# A minibinder on the sheet edge of a bacterial carbonic anhydrase

The target was a bacterial carbonic anhydrase, an enzyme that interconverts carbon dioxide and bicarbonate. Its site consisted of the edge strand of a β-sheet and the helical surface beside it. The binder was a miniprotein of 66 residues.

Target sequence: MKKLIRGLREFQSSYFPANEELFEQLSQGQKPRVLFITCSDSRIDPNLITQAGLGELFVIRNAGNIIPPYGATNGGEGATIEYAIQALDIQQIIVCGHSHCGAMKGLMKLDSLRVEMPLVHDWLKYTEATRRLVKDNYSHYKGEELLEIIIAENVLTQIENLRTYPVIRSKLHQKQLSIYSSFA

Starting binder: DSKLIAILEDGILRLIYEDKNGNTSTFTIKLDSSLSYKELFRKALPITMDFAKKNGVSPYLFTKED

Computed backbone of the complex, before any changes:
């Protein structure tokens, strides 16, 4: 906690004054160009990975960079996507998986999560298609290589889930939206 | 630090490698552009990870989807 408080004080005394014009511009409204969907893993910093400046990214972070299909839940992901596309007119979506993803390790052992992490267990079922595809088609892979396959296949699954959103389907048809897969 | 950025676009995988001195090298691998974006991503990832492992770098793979 003391380190975080020091960081906040350094932000106010150094970073904020050095960037005051940018902060004043952003106070009048955000204009991010990209919706960046990635994991909550502390090793992933969307702005660092992309070298994006303040205000350039609109971000969704959760366990496993998972987007439930349209209508499957009243979660914040759906509302954030709708706002990004409809209110902010974002035309670029990136779905970014990452090496050593803990949520994808959990997917490999989904049944073991049920007692100690029931919410994570239920959450990961939105990527059950990934688990089944890998189980049935990649049985010869092991260890880190198998994990990389699962992470990559999960990114593709979340892009398919994104395509179930009416606003996304419409914008893709109009060629006013592009979706990118990424792996970090 | 050395860096690897891999860009997959129009069936072409470009490996942009930056060594510790800041020197940049680009390696181009032509994939089958008739493949779906899913198959292209599936093929590009192991190539990228193999290059990254051999050169001791952390990679970033980026692909455009339709």
């Amino acid at each position: 906690m003391k380190k975080l408080i020091r960081g906040l004080r350094e932000f106010q005394s150094s970073y904020f004054p050095a960037n005051e014009e940018l902060f004043e511009q952003l106070s009048q409204g955000q204009k991010p160009r990209v919706l960046f969907i990635t994991c909550s893993d502390s090793r992933i910093d969307p702005n660092l990975i992309t070298q994006a400046g303040l205000g350039e990214l609109f971000v969704i972070r959760n366990a496993g960079n998972i987007i439930p299909p349209y209508g499957a839940t009243n979660g914040g992901e759906g509302a954030t996507i709708e706002y990004a596309i409809q209110a902010l007119d974002i035309q670029q979506i990136i779905v970014c998986g990452h090496s050593h993803c803990g949520a994808m390790k959990g997917l490999m052992k989904l049944d073991s999560l049920r007692v100690e992490m029931p919410l994570v267990h239920d959450w990961l079922k939105y990527t059950e298609a990934t688990r089944r595809l890998v189980k049935d088609n990649y049985s010869h892979y092991k260890g880190e290589e198998l994990l990389e396959i699962i992470i990559a296949e999960n990114v593709l699954t979340q892009i398919e889930n994104l395509r179930t959103y009416p606003v996304i389907r419409s914008k893709l048809h109009q060629k006013q939206l592009s979706i990118y897969s990424s792996f970090a | 630090d050395s860096k690897l950025i891999a860009i997959l676009e129009d069936g072409i995988l470009r490996l942009i490698y930056e060594d510790k001195n800041g020197n940049t090298s680009t390696f181009t691998i032509k994939l089958d552009s008739s493949l779906s974006y899913k198959e292209l991503f599936r093929k590009a990832l192991p190539i990228t990870m193999d290059f990254a492992k051999k050169n001791g770098v952390s990679p970033y793979l980026f692909t455009k989807e339709d």

In the starting design, the binder's fourth strand paired with the target strand running from Ser178 to Ala184, while its helix lay against the target's Glu148, Ala152, Glu153, Leu156 and Glu160. All structures and effects described here were computational predictions, assessed at the interface and never measured. Each candidate carried replacements in the binder and was compared with the incumbent, the best design up to that point.

## The paired strand and the neighbouring helix

The first candidate had isoleucine in place of Phe62, and predicted binding improved. Phenylalanine at this strand position had rested on the target's Ile94 and Ser182. Isoleucine kept both and also reached Tyr180, while the binder's Tyr60 gained a hydrogen bond to Ser182. Branched side chains suit β-strands, and this smaller one may have fitted the shared sheet more comfortably. The candidate became the incumbent.

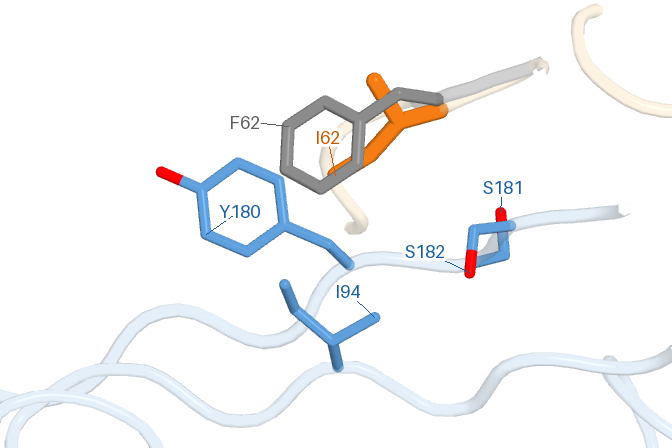
Isoleucine (orange) in place of Phe62 (gray), with the target's Ile94, Tyr180, Ser181 and Ser182 in blue. Each close-up shows one of several predicted models, with close polar atoms joined by dashes; only those that persist from model to model count as bonds in the text.

Arginine in place of Lys53, together with phenylalanine in place of Tyr60, appeared in the model to leave the binder better at binding the target. Lysine, on the helix, had only grazed the target's Glu148, whereas arginine formed a salt bridge with it. On the strand, Phe60 gave up the hydrogen bond to Ser182 but still lay against the target's Ile49, Ser182 and Ala184. The new charge pair was a plausible source of the gain, though neither replacement was tested alone. Both were carried forward.

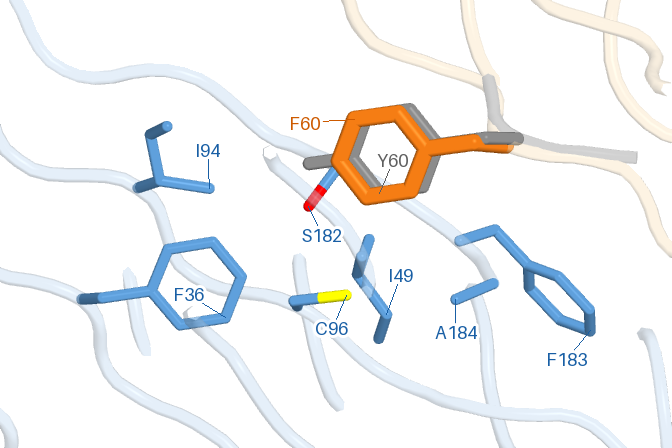
Phenylalanine in place of Tyr60, near the target's Ile49, Ser182 and Ala184.

When serine in place of Phe41 and leucine in place of Pro59 were introduced into the incumbent, predicted binding was greatly weakened. The binder could no longer be placed on the target with confidence. Phe41 had extended from the helix to cover the target's Ala152, Leu156, Ser181 and Ser182, a span far beyond serine's reach. Pro59 had scarcely met Phe183 and Ala184, but its rigid ring may have shaped the loop entering the strand. Either loss could have mattered, and neither replacement was kept.

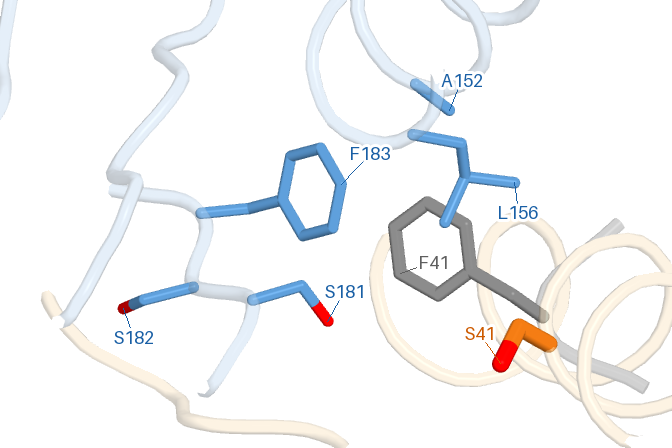
Serine in place of Phe41, with the target's Ala152, Leu156 and Ser181 to Phe183.

## The connecting loop and its flanking helix and strand

With asparagine in place of Gly56, predicted binding was essentially unaffected. Neither residue at this loop position made lasting contact with the target, so the added amide had no evident partner there. The incumbent stood.

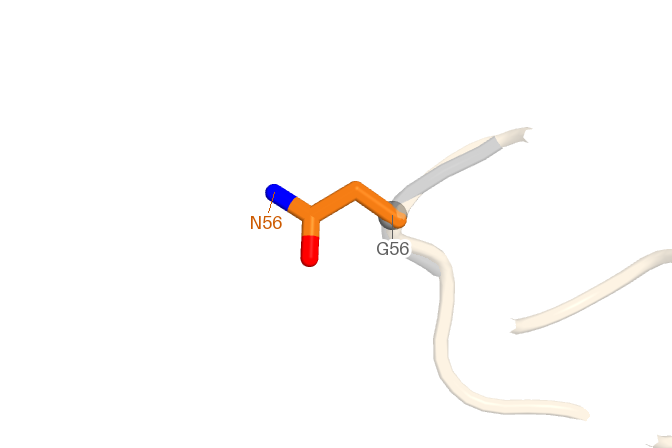
Asparagine in place of Gly56, with no target residue near enough to be drawn.

Histidine in place of Lys38, with aspartate in place of Pro59, appeared to leave the modelled binder far worse at binding. No reliable arrangement of the complex emerged. From the helix, Lys38 had lain along the target's Leu156 and formed a salt bridge with Glu160. Histidine, shorter and mostly uncharged, was unlikely to do both jobs, but the simultaneous loss of the loop proline left the cause unresolved. The pair was set aside.

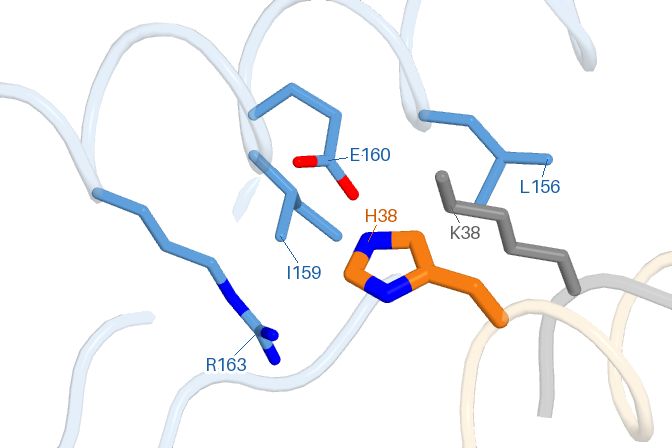
Histidine in place of Lys38, near the target's Leu156, Ile159, Glu160 and Arg163.

When glutamine in place of Phe41 and isoleucine in place of Leu61 entered the incumbent, predicted binding fell sharply. The binder's position became uncertain. Glutamine offered a polar amide where an aromatic ring had bridged the target's helix and strand. Leu61 had bonded to the target's Phe183 backbone to backbone, which isoleucine could in principle also do. Suspicion therefore fell more on position 41, without proof, and both replacements were dropped.

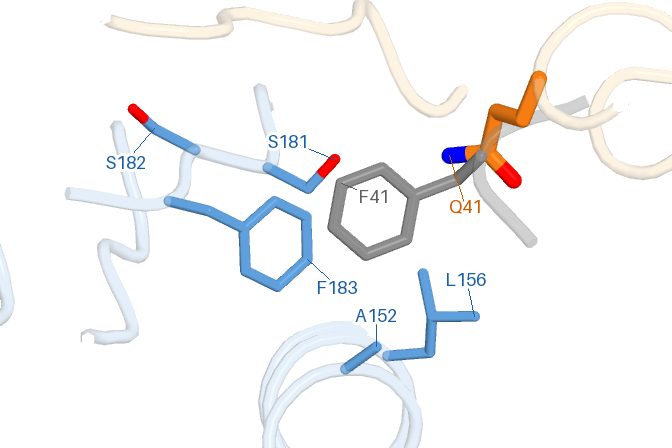
Glutamine in place of Phe41, beside the target's Ala152, Leu156 and Ser181 to Phe183.

As for serine in place of Lys64, computed binding stayed about the same. Both residues rested against the target's Tyr180, suggesting that this strand position needed neither lysine's length nor its charge. The incumbent kept its lysine.

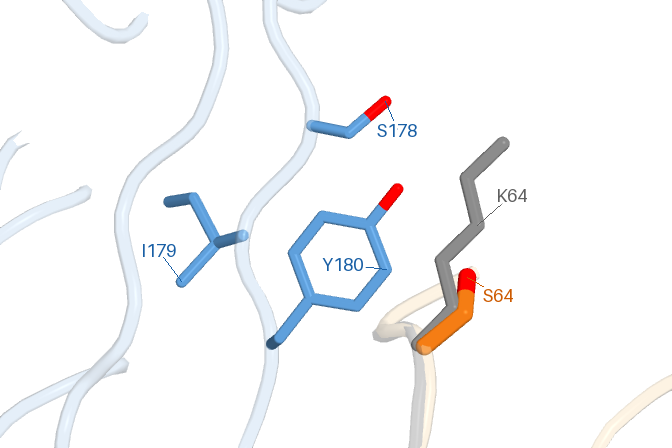
Serine in place of Lys64, opposite the target's Ser178, Ile179 and Tyr180.

In the model, proline in place of Phe41 and alanine in place of Phe60 left the binder much worse at binding. The complex had no dependable geometry. This candidate removed both the ring over the target's Ala152 and Leu156 and the ring against its Ile49 and Ala184. Proline, lacking a backbone amide hydrogen, may also have distorted the helix. These effects could not be separated, and the incumbent remained.

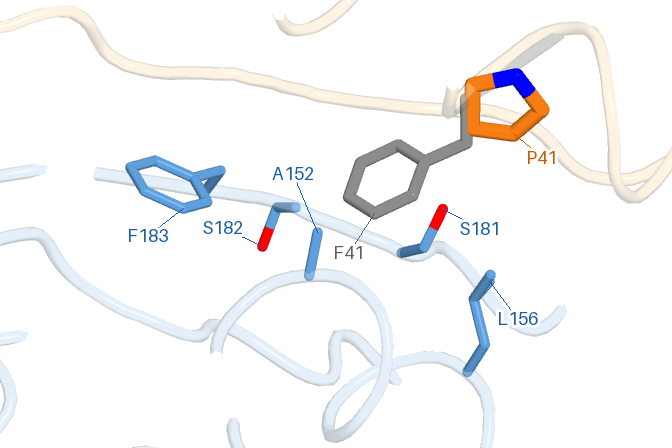
Proline in place of Phe41, laid onto the earlier design's pose, with the target's Ala152, Leu156 and Ser181 to Phe183.

## The helix face around the target's Leu156

When phenylalanine in place of Tyr37 and histidine in place of Arg42 were introduced, predicted binding was greatly weakened. Phe37 settled against the target's Leu156, which tyrosine had only brushed. His42 still touched Glu153 and hydrogen-bonded to it, but lacked arginine's salt bridge and its contact with Leu156. Elsewhere, the binder's Phe41 lost touch with Ser182, Met49 lost touch with Glu148, and the salt bridge from Arg53 to Glu148 disappeared. Losses so widely spread suggested that the helix sat less well overall. Neither replacement was retained.

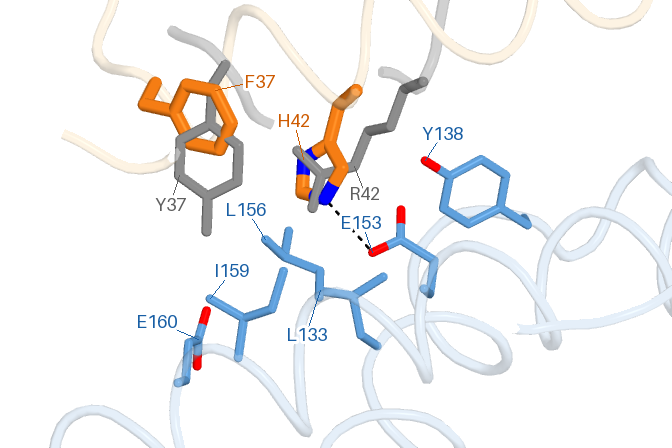
Histidine in place of Arg42 and phenylalanine in place of Tyr37, near the target's Glu153, Leu156, Ile159 and Glu160.

With glutamate in place of Arg42, binding suffered in the prediction. The new side chain still lay against the target's Glu153 and Leu156, but it put a negative charge next to Glu153 where there had been a salt bridge. Since those packing partners survived, this single replacement pointed to the value of positive charge, consistent with the histidine candidate. Arginine stayed.

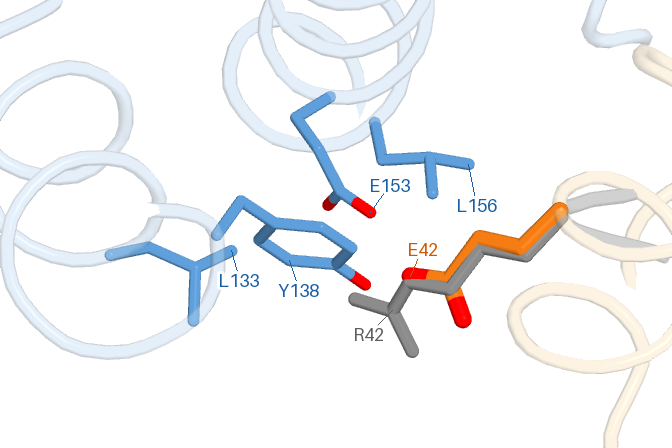
Glutamate in place of Arg42, with the target's Leu133, Tyr138, Glu153 and Leu156.

Glutamate in place of Lys38, combined with asparagine in place of Leu61, appeared to leave the modelled binder far worse at binding. No trustworthy placement was found. In the incumbent's arrangement, glutamate would have faced the like charge of the target's Glu160. Asparagine, a poor strand former, might also have unsettled the pairing with Phe183. The blame could not be apportioned, and both were discarded.

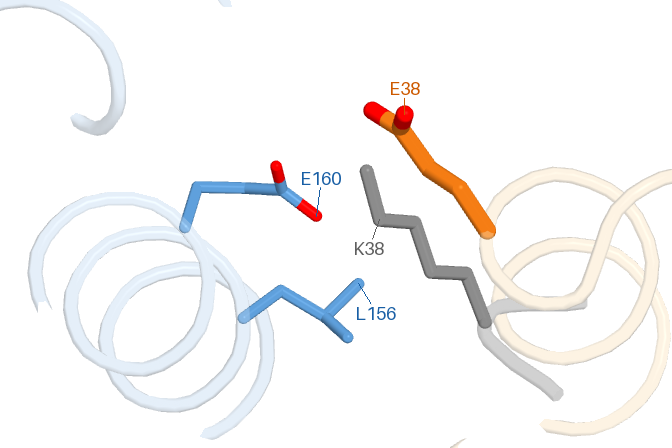
Glutamate in place of Lys38, near the target's Leu156 and Glu160.

## The binder's sheet, helix and tail

When leucine was introduced in place of Ile5, predicted binding was left essentially unchanged. Neither side chain on the binder's first strand held any steady contact with the target. The binder's Phe60 newly touched the target's Cys96, to no discernible benefit, and the replacement was not adopted.

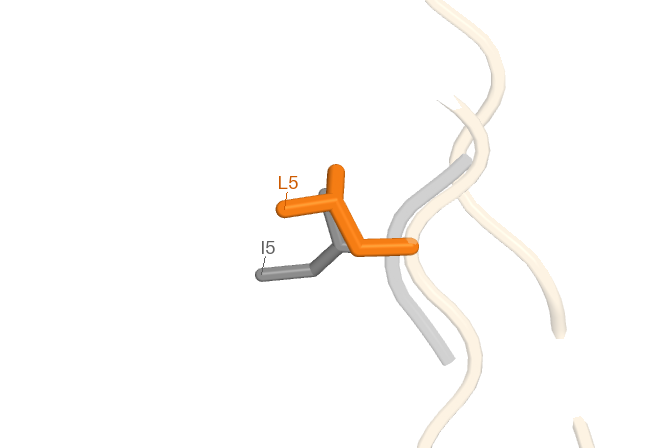
Leucine in place of Ile5, with no target residue within drawing range.

For tyrosine in place of Phe60 together with methionine in place of Glu65, computed binding was about the same. Tyrosine regained its hydrogen bond to the target's Ser182 and added contact with Cys96. In the tail, methionine kept glutamate's contacts with Ile159 and Ile179 and reached Tyr180 and Ser181, but traded the salt bridge with Arg163 for a hydrogen bond from its backbone. The binder's Phe41 also lost contact with Ser182. Gains and losses may have cancelled, and the incumbent stood.

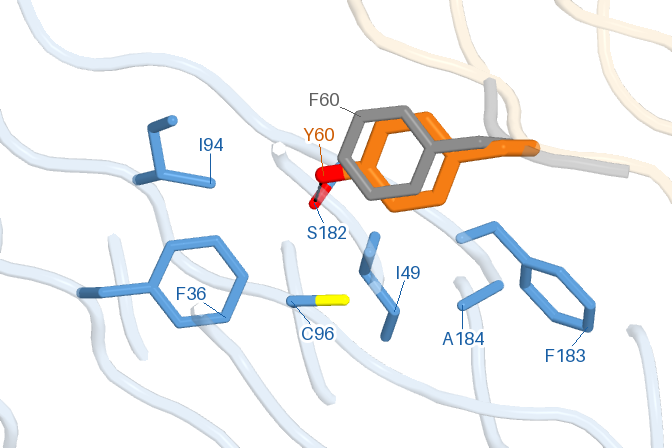
Tyrosine in place of Phe60, near the target's Ile49, Cys96, Ser182 and Ala184.

In the model, asparagine in place of Phe41 left the binder worse at binding the target. The small polar side chain only skimmed the target's Leu156 and Ser181, and no longer met Ala152 or Ser182. Nearby, the binder's Arg42 lost contact with Leu156, and Ile62 with Ile94. This isolated replacement suggested that the ring both filled the space between the target's helix and strand and helped seat its own neighbours. Phenylalanine was retained.

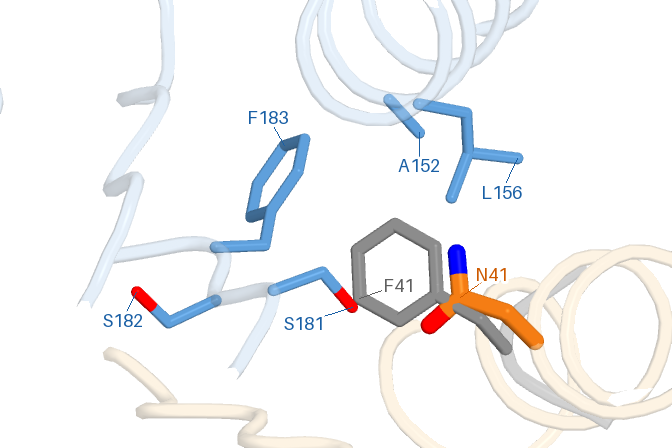
Asparagine in place of Phe41, facing the target's Ala152, Leu156 and Ser181 to Phe183.

When arginine in place of Phe41 and threonine in place of Asp66 were introduced, predicted binding was severely weakened. The model could not settle on a credible complex. Arginine had bulk, but would have brought a charge onto the nonpolar patch at the target's Ala152 and Leu156. The terminal Asp66 had made only glancing contact with Arg163, so the lost ring seemed the likelier cause. Neither replacement went forward.

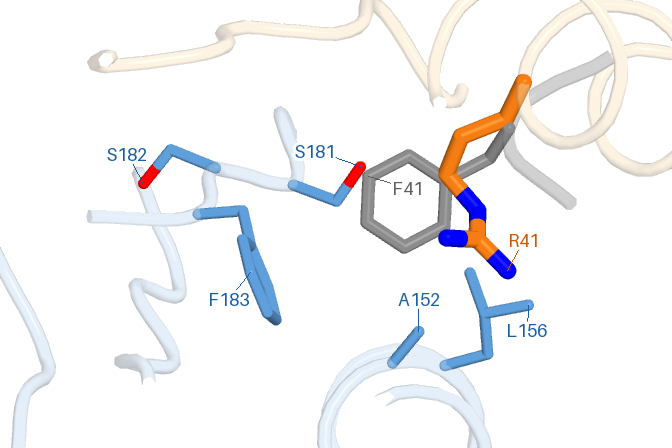
Arginine in place of Phe41, with the target's Ala152, Leu156 and Ser181 to Phe183.

With glutamine in place of Glu65 and asparagine in place of Asp66, predicted binding improved. Gln65 gave up the salt bridge with the target's Arg163 and the packing against Ile179, while keeping its backbone pairing with Ile179 and its contact with Ile159. It gained contact with Tyr180, a hydrogen bond to Ser181 and another, through its backbone, to Arg163. Asn66, where aspartate had been almost unengaged, nestled against Leu172 and Ser178 and hydrogen-bonded to the backbone of Leu177 and Ile179. Amides can donate as well as accept hydrogen bonds, which may have suited the exposed strand edge better than carboxylates did. The two replacements were adopted together, their separate shares unknown.

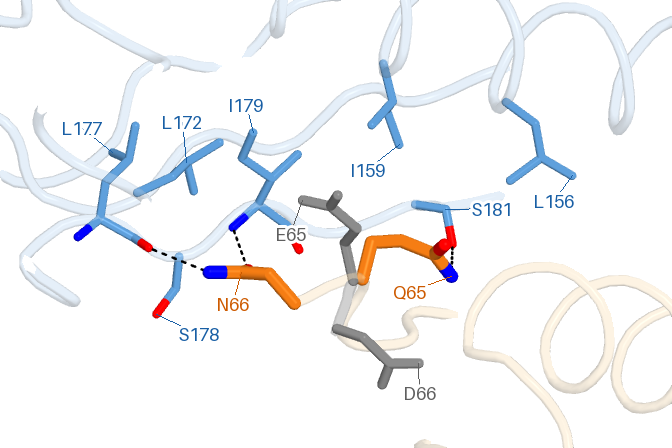
Glutamine in place of Glu65 and asparagine in place of Asp66, near the target's Ile159, Leu172, Leu177 to Ile179 and Ser181.

## The interface as a whole

That candidate was the best overall. It carried Arg53, Phe60, Ile62, Gln65 and Asn66, had a confidently modelled interface, and was predicted to bind far better than the starting design.

Final binder: DSKLIAILEDGILRLIYEDKNGNTSTFTIKLDSSLSYKELFRKALPITMDFARKNGVSPFLITKQN

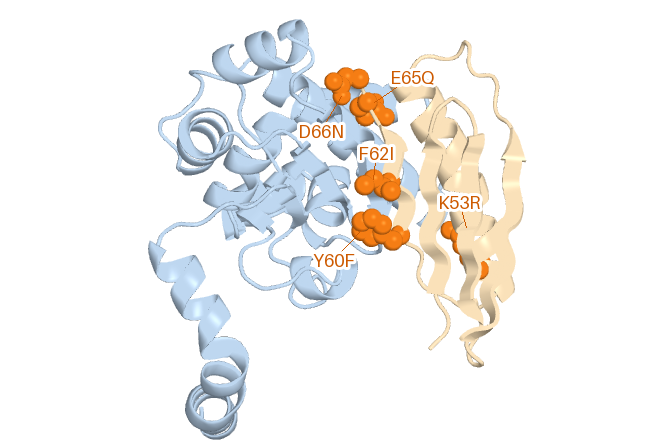
The final complex, with the target in pale blue, the binder in pale orange and the side chains that differ from the start as orange spheres.

The predictions favored a binder that extended the target's sheet, with positions 61, 63 and 65 pairing through the backbone to Phe183, Ser181 and Ile179. Along that strand, they favored isoleucine at 62, against the target's Ile94 and Tyr180, and an aromatic ring at 60, against its Ile49 and Ala184. The tail did best with neutral amides at 65 and 66. Positions 5, 56 and 64 tolerated the replacements tried, without gain.

On the binder's helix, the favored arrangement centred on phenylalanine at 41, over the target's Ala152 and Leu156, with Leu45 and Met49 against Phe183. Long, positively charged side chains at 38, 42 and 53 met the target's Glu160, Glu153 and Glu148, respectively. The predictions argued against small, polar or charged residues at 41 and against giving up the positive charge at 42. Replacing Lys38, Pro59 or Leu61 also looked risky, although those positions were only ever changed in combination.